Student: The nanobody covers several strands and a neighbouring helical patch on FeoA, a ferrous iron uptake component from Cyclobacteriaceae.

The target is: MTADQLKISHSAIIEDLIDSPLKVNLMELGFLPGKKITLQFKAPSNGPLAFLIENTLLALRKQEAALLQVKIIS

The starting binder is: EVQLVESGGRLVRTGGSLRLSCAASGFISSIALTGWFRQAPGKEREVVAAIFLGDGYTWHADSVKGRFTISRDNAKNTVYLQMNSLKPEDTAVYYCAANLRPGPRLFKRNYWGQGTQVTVSS

Folding the sequences together gives this model.
């Protein structure tokens, strides 16, 4: 599944990033295979999502979060 | 090239109120998210509230929900944290942080202020 499909307050481990023009940029932000992310909250109506990663809060749009392949852990 | 300056931290009694400010300057049009974090002595930094600057949607951690309110004033490029019903466990250095939208310079997309001390006495 992809990170845009996480439920609020649920965590996942990043397995891979889908090839895209943003792949390197997402990796530089810290979205790397093996890293834990948590969906802290999201804006309504397909608005942006706020992920906690390494005690930092990072915003992604839904289409950007869909580039992160994840495995749910809680 | 974003600068964040927090202000408003001080000593306040239990049950008191305080408003923190986070003034942003520089290349602020790219800010997607502004958040308030806090770090108490000997504890990890934790997020307490955040706001998406596009649509103004706000979030508050359960530990502060109903007591703290994040808000913004776009004319002043300032985000506020109104803190009511303060408790000694709210004692911490409060930091604001801004997260820019993804793009060619992603490794410089998270900016922090220097922090402002809030002390809540019994």
């Amino acid at each position: 599944m992809t990170a845009d499909q996480l439920k609020i307050s649920h965590s996942a481990i990043i397995e891979d990033l889908i090839d895209s023009p943003l792949k390197v940029n997402l990796m530089e932000l810290g979205f790397l295979p093996g890293k834990k992310i948590t969906l802290q909250f999201k804006a309504p109506s397909n608005g942006p999502l706020a992920f906690l990663i390494e005690n930092t809060l990072l915003a992604l749009r839904k289409q950007e979060a869909a580039l992160l392949q994840v495995k749910i852990i809680s | 090239e974003v600068q964040l300056v927090e202000s408003g931290g001080r000593l306040v009694r239990t049950g008191g109120s305080l408003r923190l400010s986070c003034a942003a300057s520089g290349f602020i049009s790219s800010i997607a998210l502004t958040g308030w974090f806090r770090q108490a002595p000997g504890k990890e930094r934790e997020v307490v509230a955040a706001i998406f600057l596009g649509d103004g949607y706000t979030w508050h951690a359960d530990s502060v929900k109903g007591r703290f309110t994040i808000s913004r004033d776009n004319a002043k490029n300032t985000v506020y944290l109104q803190m009511n019903s303060l408790k000694p466990e709210d004692t911490a250095v409060y930091y604001c942080a801004a997260n820019l939208r993804p793009g060619p310079r992603l490794f410089k997309r998270n900016y922090w202020g220097q922090g402002t001390q809030v002390t809540v006495s019994s």

How should I read the comparisons?

Tutor: Every structure and binding outcome here is computed, not measured. Each mutant is made from the best design so far, the reference, and compared with it. Numbering is sequential along each chain, not by an antibody scheme.

Student: In CDR2, Phe52 sits against target residues 41–43 and 48–50, and Tyr57 against 41–44. CDR3's Asn99 touches target Leu58 and hydrogen-bonds to Ala59's backbone. Would F52L+Y57E+N99F bind better or worse?

Tutor: Far worse, by prediction. No reliable pose emerges, and with three interface residues changed, none can be singled out.

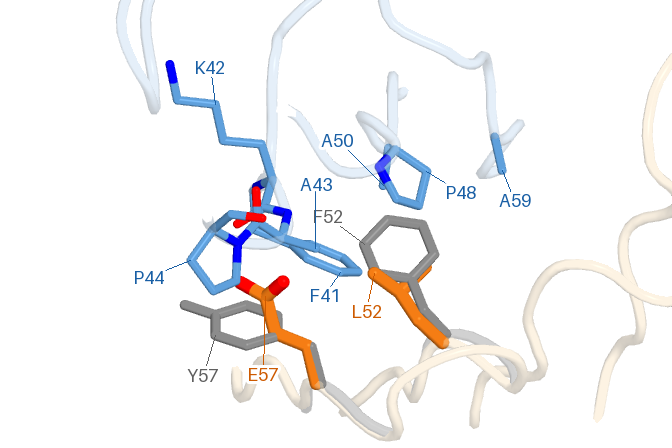
F52L and Y57E overlaid on the reference pose near Phe41 and Pro44, with old side chains gray, new ones orange and target residues blue. In every panel, a dashed line is a polar contact in that particular model; a bond that most other predictions lack is treated as absent in the text.

Student: Assume N99Q+P104G+L106G. Besides Asn99's strand contacts, Pro104 grazes target Asn25, and Leu106 rests on Asn25 and Leu29. Does binding drop?

Tutor: No, it's predicted to stay level, so the reference stands. Gln99 keeps the bond to target Ala59. Neither glycine makes lasting contact, suggesting the old side chains add little, unless glutamine compensates.

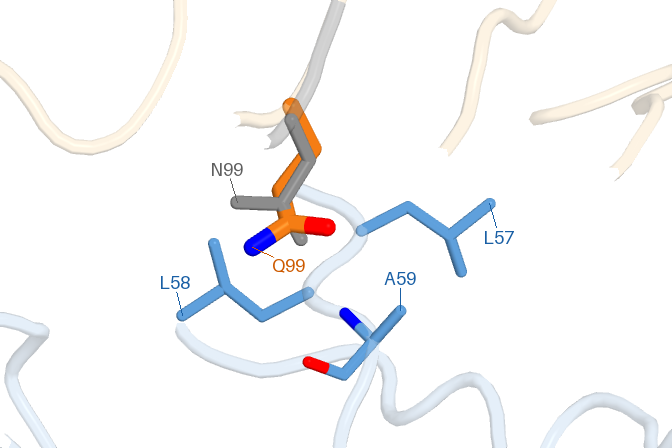
N99Q beside target Leu57, Leu58 and Ala59.

Student: In CDR3, Gly103's backbone hydrogen-bonds to target Asn25. Is G103K harmful or helpful?

Tutor: Neither, as modelled. Lysine keeps that bond, which needs no particular side chain.

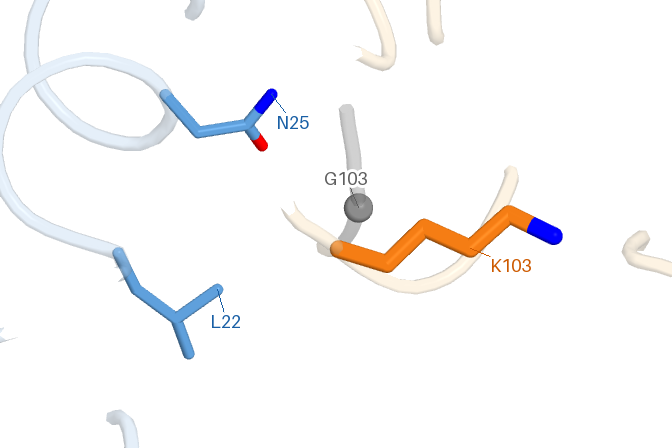
G103K beside target Leu22 and Asn25.

Student: Tyr57 spans target Phe41 to Pro44. Does Y57T retain, exceed or fall short of the reference's binding?

Tutor: It's predicted to exceed it, and becomes the reference. Thr57 touches only target Phe41 and Ala43; a compact side chain may fit this strand more comfortably.

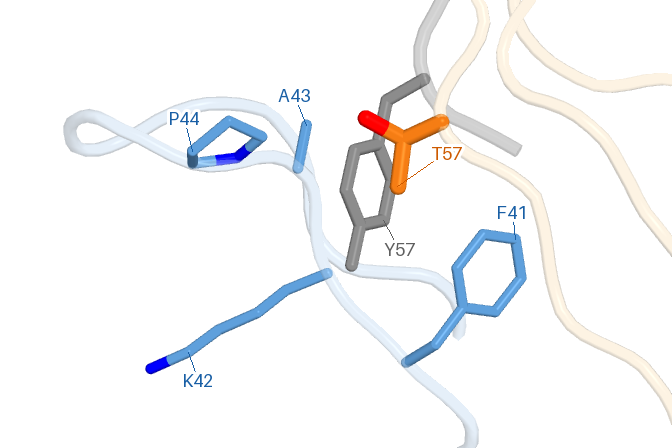
Y57T beside target Phe41 through Pro44.

Student: CDR1's Ile28 has no stable contact, while Thr57 meets target Phe41 and Ala43. Would I28T+T57Y bind better or worse?

Tutor: Worse, the prediction says. Tyrosine regains target Lys42 and Pro44, while Thr28 stays unengaged. The reversal is the likelier cause, so touching more residues needn't help.

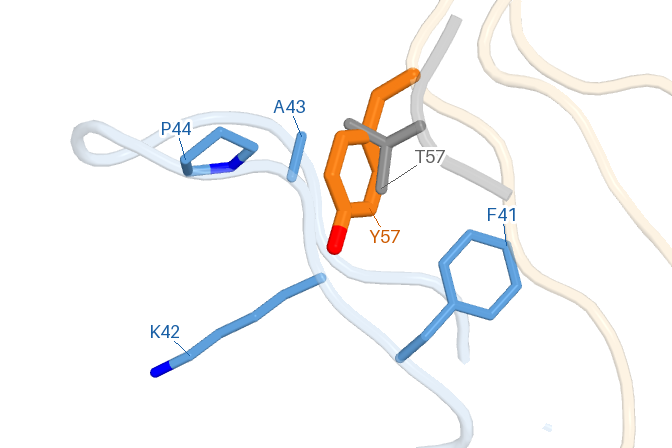
T57Y beside target Phe41 through Pro44.

Student: CDR3's Phe107 brushes target Glu28. With F107W, is binding expected to drop?

Tutor: No, it's expected to hold level, and the mutation isn't kept. Trp107 finds no steady partner. Binder Arg109 and Asn110 gain hydrogen bonds to target Ala59 and Thr56, without evident benefit.

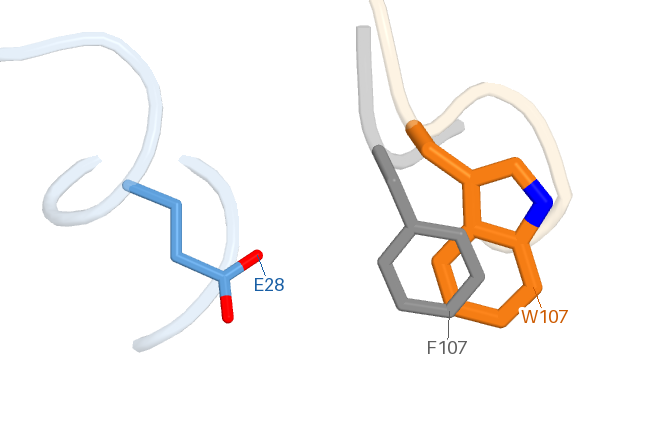
F107W near target Glu28.

Student: Asn99 touches target Leu58 and bonds to Ala59's backbone. Is N99H harmful or helpful?

Tutor: Harmful, by prediction. Histidine instead contacts target Leu57 and bonds to its backbone. Asparagine and glutamine both reach Ala59, so that amide bond probably matters.

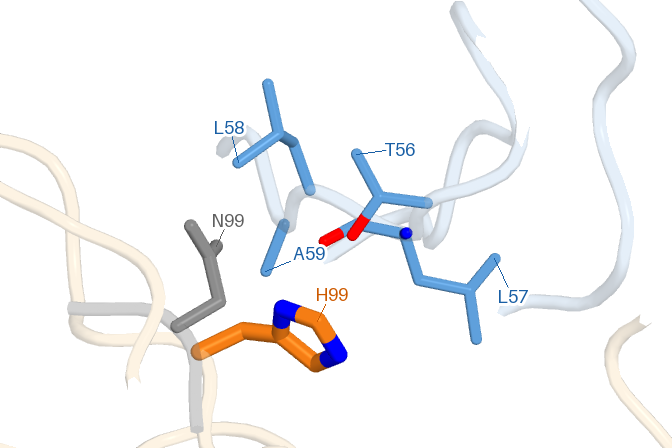
N99H beside target Thr56 through Ala59.

Student: Phe52 nestles among target Phe41, Ala43, Pro48 and their neighbours. Does F52R retain, exceed or fall short of the reference's binding?

Tutor: Predicted binding falls far short, with no dependable pose. Burying a charge in this largely nonpolar pocket is probably costly.

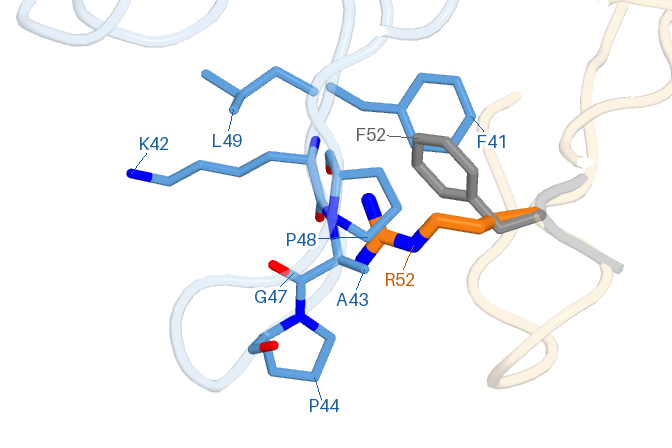
F52R overlaid on the reference pose near target Phe41, Ala43 and Pro48.

Student: CDR3's Arg109 now only skims target Leu29. Would R109Y bind better or worse?

Tutor: Neither; it's modelled as about the same and isn't kept. Tyrosine lies against target Asn25 and Leu29 and hydrogen-bonds to Asn25. The contacts don't explain the lack of gain.

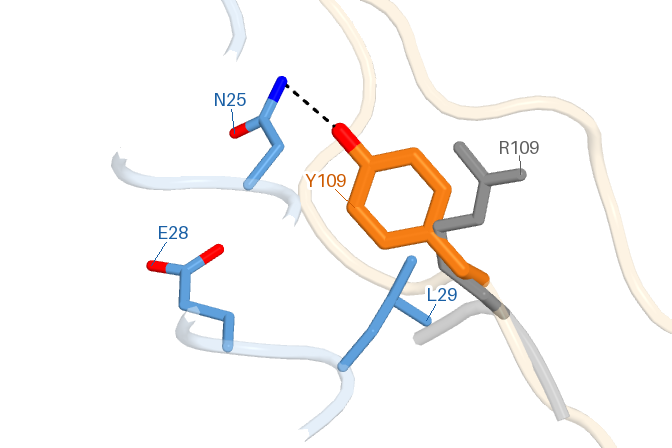
R109Y beside target Asn25, Glu28 and Leu29.

Student: Assume A32T+L100T+F107W. CDR1's Ala32 grazes target Ala59, CDR3's Leu100 has no steady partner, and Phe107 brushes target Glu28. Does binding drop?

Tutor: No, it's predicted to rise, and all three carry forward. Trp107 rests on target Asn25, and binder Asn110 bonds to Thr56, while the new threonines add no contacts. F107W alone is neutral, so the gain seems to need at least one threonine, perhaps through loop shape.

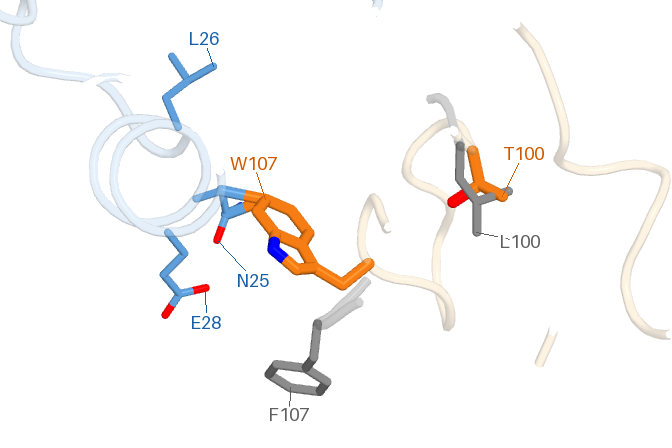
F107W and L100T near target Asn25 and Glu28, with the old binder overlaid on the new pose.

Student: CDR2's Trp59 covers target Gln40 and Phe41. Is W59L harmful or helpful?

Tutor: Very harmful, in the prediction. Leucine keeps Phe41 but loses Gln40, suggesting this surface needs the broad ring.

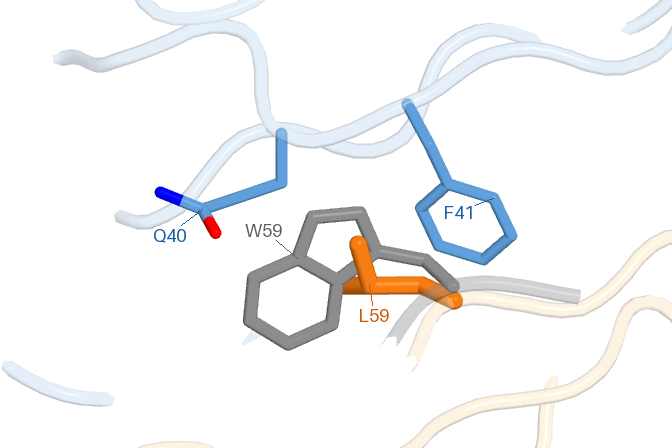
W59L beside target Gln40 and Phe41.

Student: F52Y adds a hydroxyl to the ring lying between target Phe41 and Pro48. Is binding retained, exceeded or reduced?

Tutor: It's predicted to fall far short. Tyrosine hydrogen-bonds to the backbones of target Pro48 and Ala50, but loses packing against Lys42, Leu49 and Ala50. The hydroxyl probably unseats the ring.

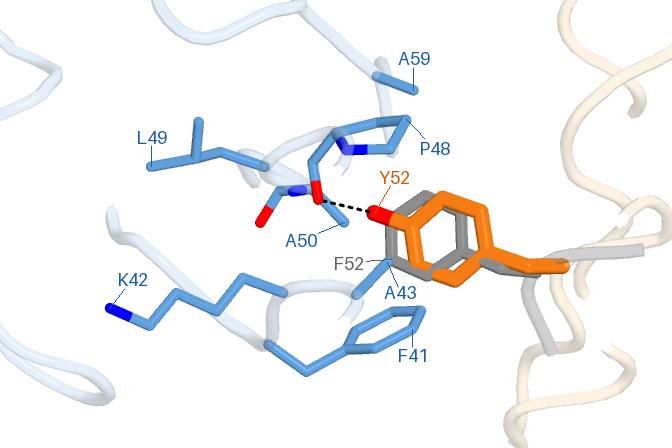
F52Y among target Phe41, Pro48 and Ala50.

Student: In CDR3, Pro102 grazes target Glu64. Lys108 forms a salt bridge with that glutamate, touches Leu29 and bonds to Ala59's backbone. Would P102E+K108R bind better or worse?

Tutor: Better, as computed, making it the reference. Glu102 has no stable contact. Arg108 keeps the bridge, packs against Glu64 and bonds through its backbone to target Asn25, though it nears the target's positive Arg61. Binder Trp107 gains target Val24. The loop may sit better, but neither mutation is isolated.

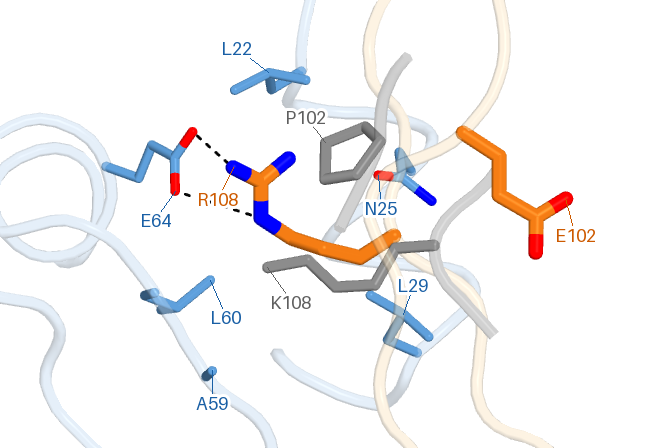
K108R and P102E near target Asn25, Leu29 and Glu64.

Student: Assume F52Y+T57L, where Phe52 fills its pocket and Thr57 meets target Phe41 and Ala43. Does binding drop?

Tutor: Yes, it's predicted to drop sharply. Tyr52 again trades packing for hydrogen bonds, and the new leucine touches only target Ala43. F52Y could account for the loss, leaving leucine's effect uncertain.

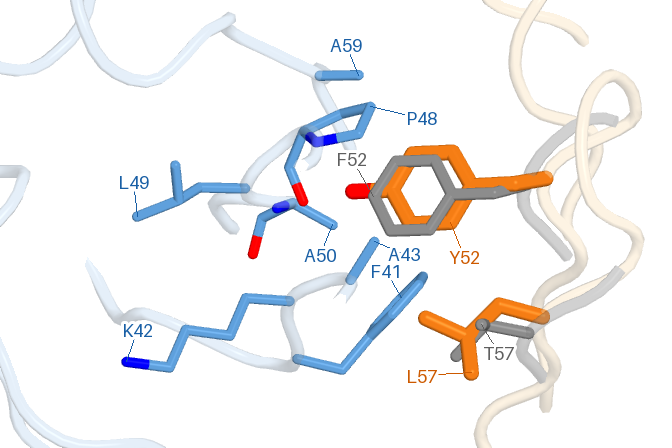
F52Y and T57L near target Phe41, Ala43 and Pro48.

Student: CDR3's Asn110 leans on target Leu58. Is N110M harmful or helpful?

Tutor: Harmful, as modelled. Methionine shifts to target Leu57, and binder framework Arg45 loses its bond to target Asn55's backbone. The longer side chain may disturb that edge of the interface.

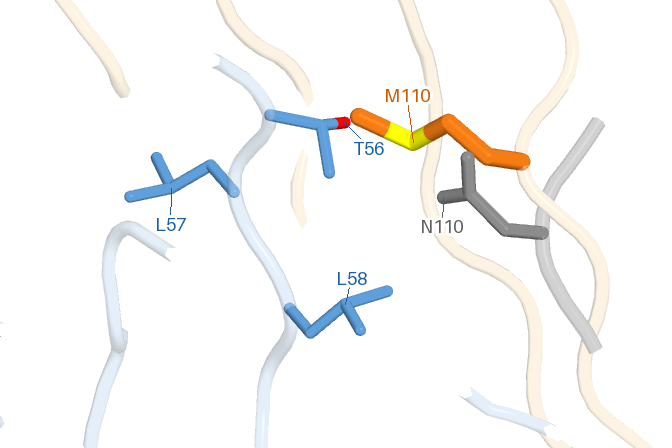
N110M beside target Thr56, Leu57 and Leu58.

Student: F52S removes the ring between target Phe41 and Pro48. Does it match, exceed or fall short of the reference?

Tutor: Its predicted binding falls far short, and no trustworthy pose appears. Serine is presumably too small and polar for the pocket.

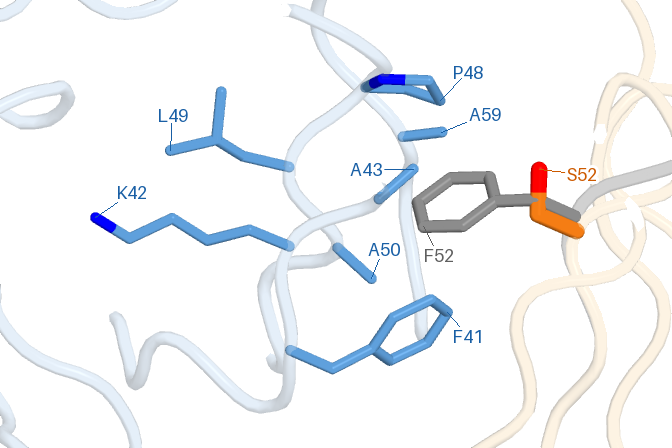
F52S overlaid on the reference pose near target Phe41, Pro48 and Ala50.

Student: Thr57 meets target Phe41 and Ala43, Trp107 touches Val24 and Asn25, and Arg108 engages Asn25 and Glu64. Would T57Y+W107F+R108K bind better or worse?

Tutor: Far worse, by prediction. Tyr57 adds target Pro44, and Phe107 spreads over Leu22, Asn25, Leu29 and Glu64, but Lys108 merely grazes Leu29. The lost salt bridge and the already disfavored tyrosine may both contribute.

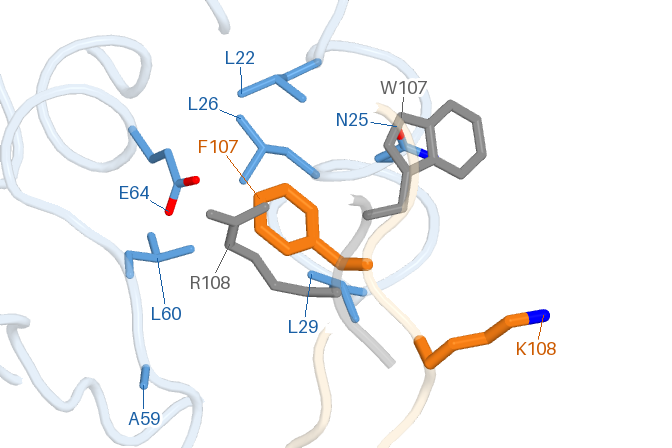
W107F and R108K near target Asn25, Leu29 and Glu64.

Student: Arg108 pairs with target Glu64 and lies near Arg61. Assuming R108Y, does binding drop?

Tutor: No, it's predicted to rise, and this becomes the reference. Tyr108 keeps the backbone bond to target Asn25, packs against Leu29, Leu60 and Glu64, and hydrogen-bonds to Glu64 and Arg61's backbone. Binder Asn99 adds a bond to target Leu57's backbone. Fuller packing without charge repulsion plausibly outweighs the salt bridge.

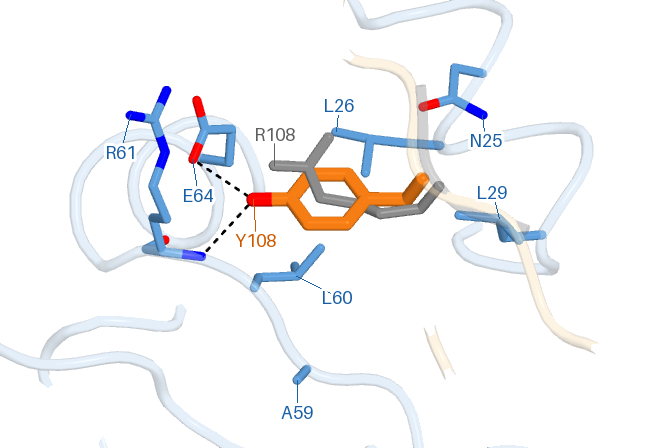
R108Y among target Leu29, Leu60, Arg61 and Glu64.

Student: With Tyr108 set against target Leu29, Leu60 and Glu64, is Y108N harmful or helpful?

Tutor: Harmful, the prediction suggests. Asparagine keeps target Leu29 and bonds to Ala59's backbone, but loses Asn25, Leu60, Arg61 and Glu64. It seems too short to span the site.

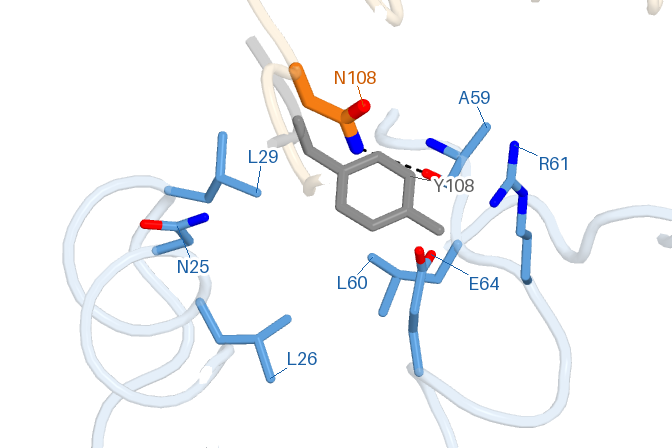
Y108N among target Leu29, Ala59 and Glu64.

Student: Which design comes out best overall?

Tutor: The one carrying A32T+Y57T+L100T+P102E+F107W+K108Y, with a confidently modelled interface and far better predicted binding than the start.

Its sequence is: EVQLVESGGRLVRTGGSLRLSCAASGFISSITLTGWFRQAPGKEREVVAAIFLGDGTTWHADSVKGRFTISRDNAKNTVYLQMNSLKPEDTAVYYCAANTREGPRLWYRNYWGQGTQVTVSS

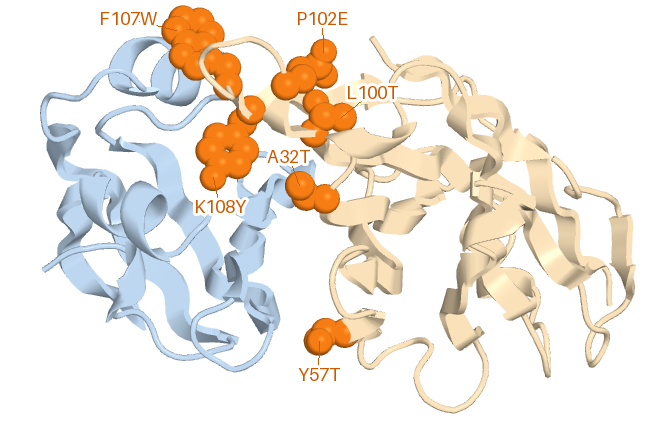
The final complex, with the target pale blue, the binder pale orange and side chains differing from the start as orange spheres.

Student: What does this target want from a binder?

Tutor: Around target Phe41, the predictions favor phenylalanine at binder position 52, broad tryptophan at 59 and compact threonine at 57. Along target Leu57 to Ala59, they favor an amide at 99 and asparagine at 110. At the helical patch, they favor tyrosine at 108, whose ring packs while its hydroxyl can hydrogen-bond; Trp107 appears in a gain only alongside other mutations.

They disfavor charge, small size or even an added hydroxyl at 52, tyrosine at 57, histidine at 99, methionine at 110, and shrinking the rings at 59 or 108.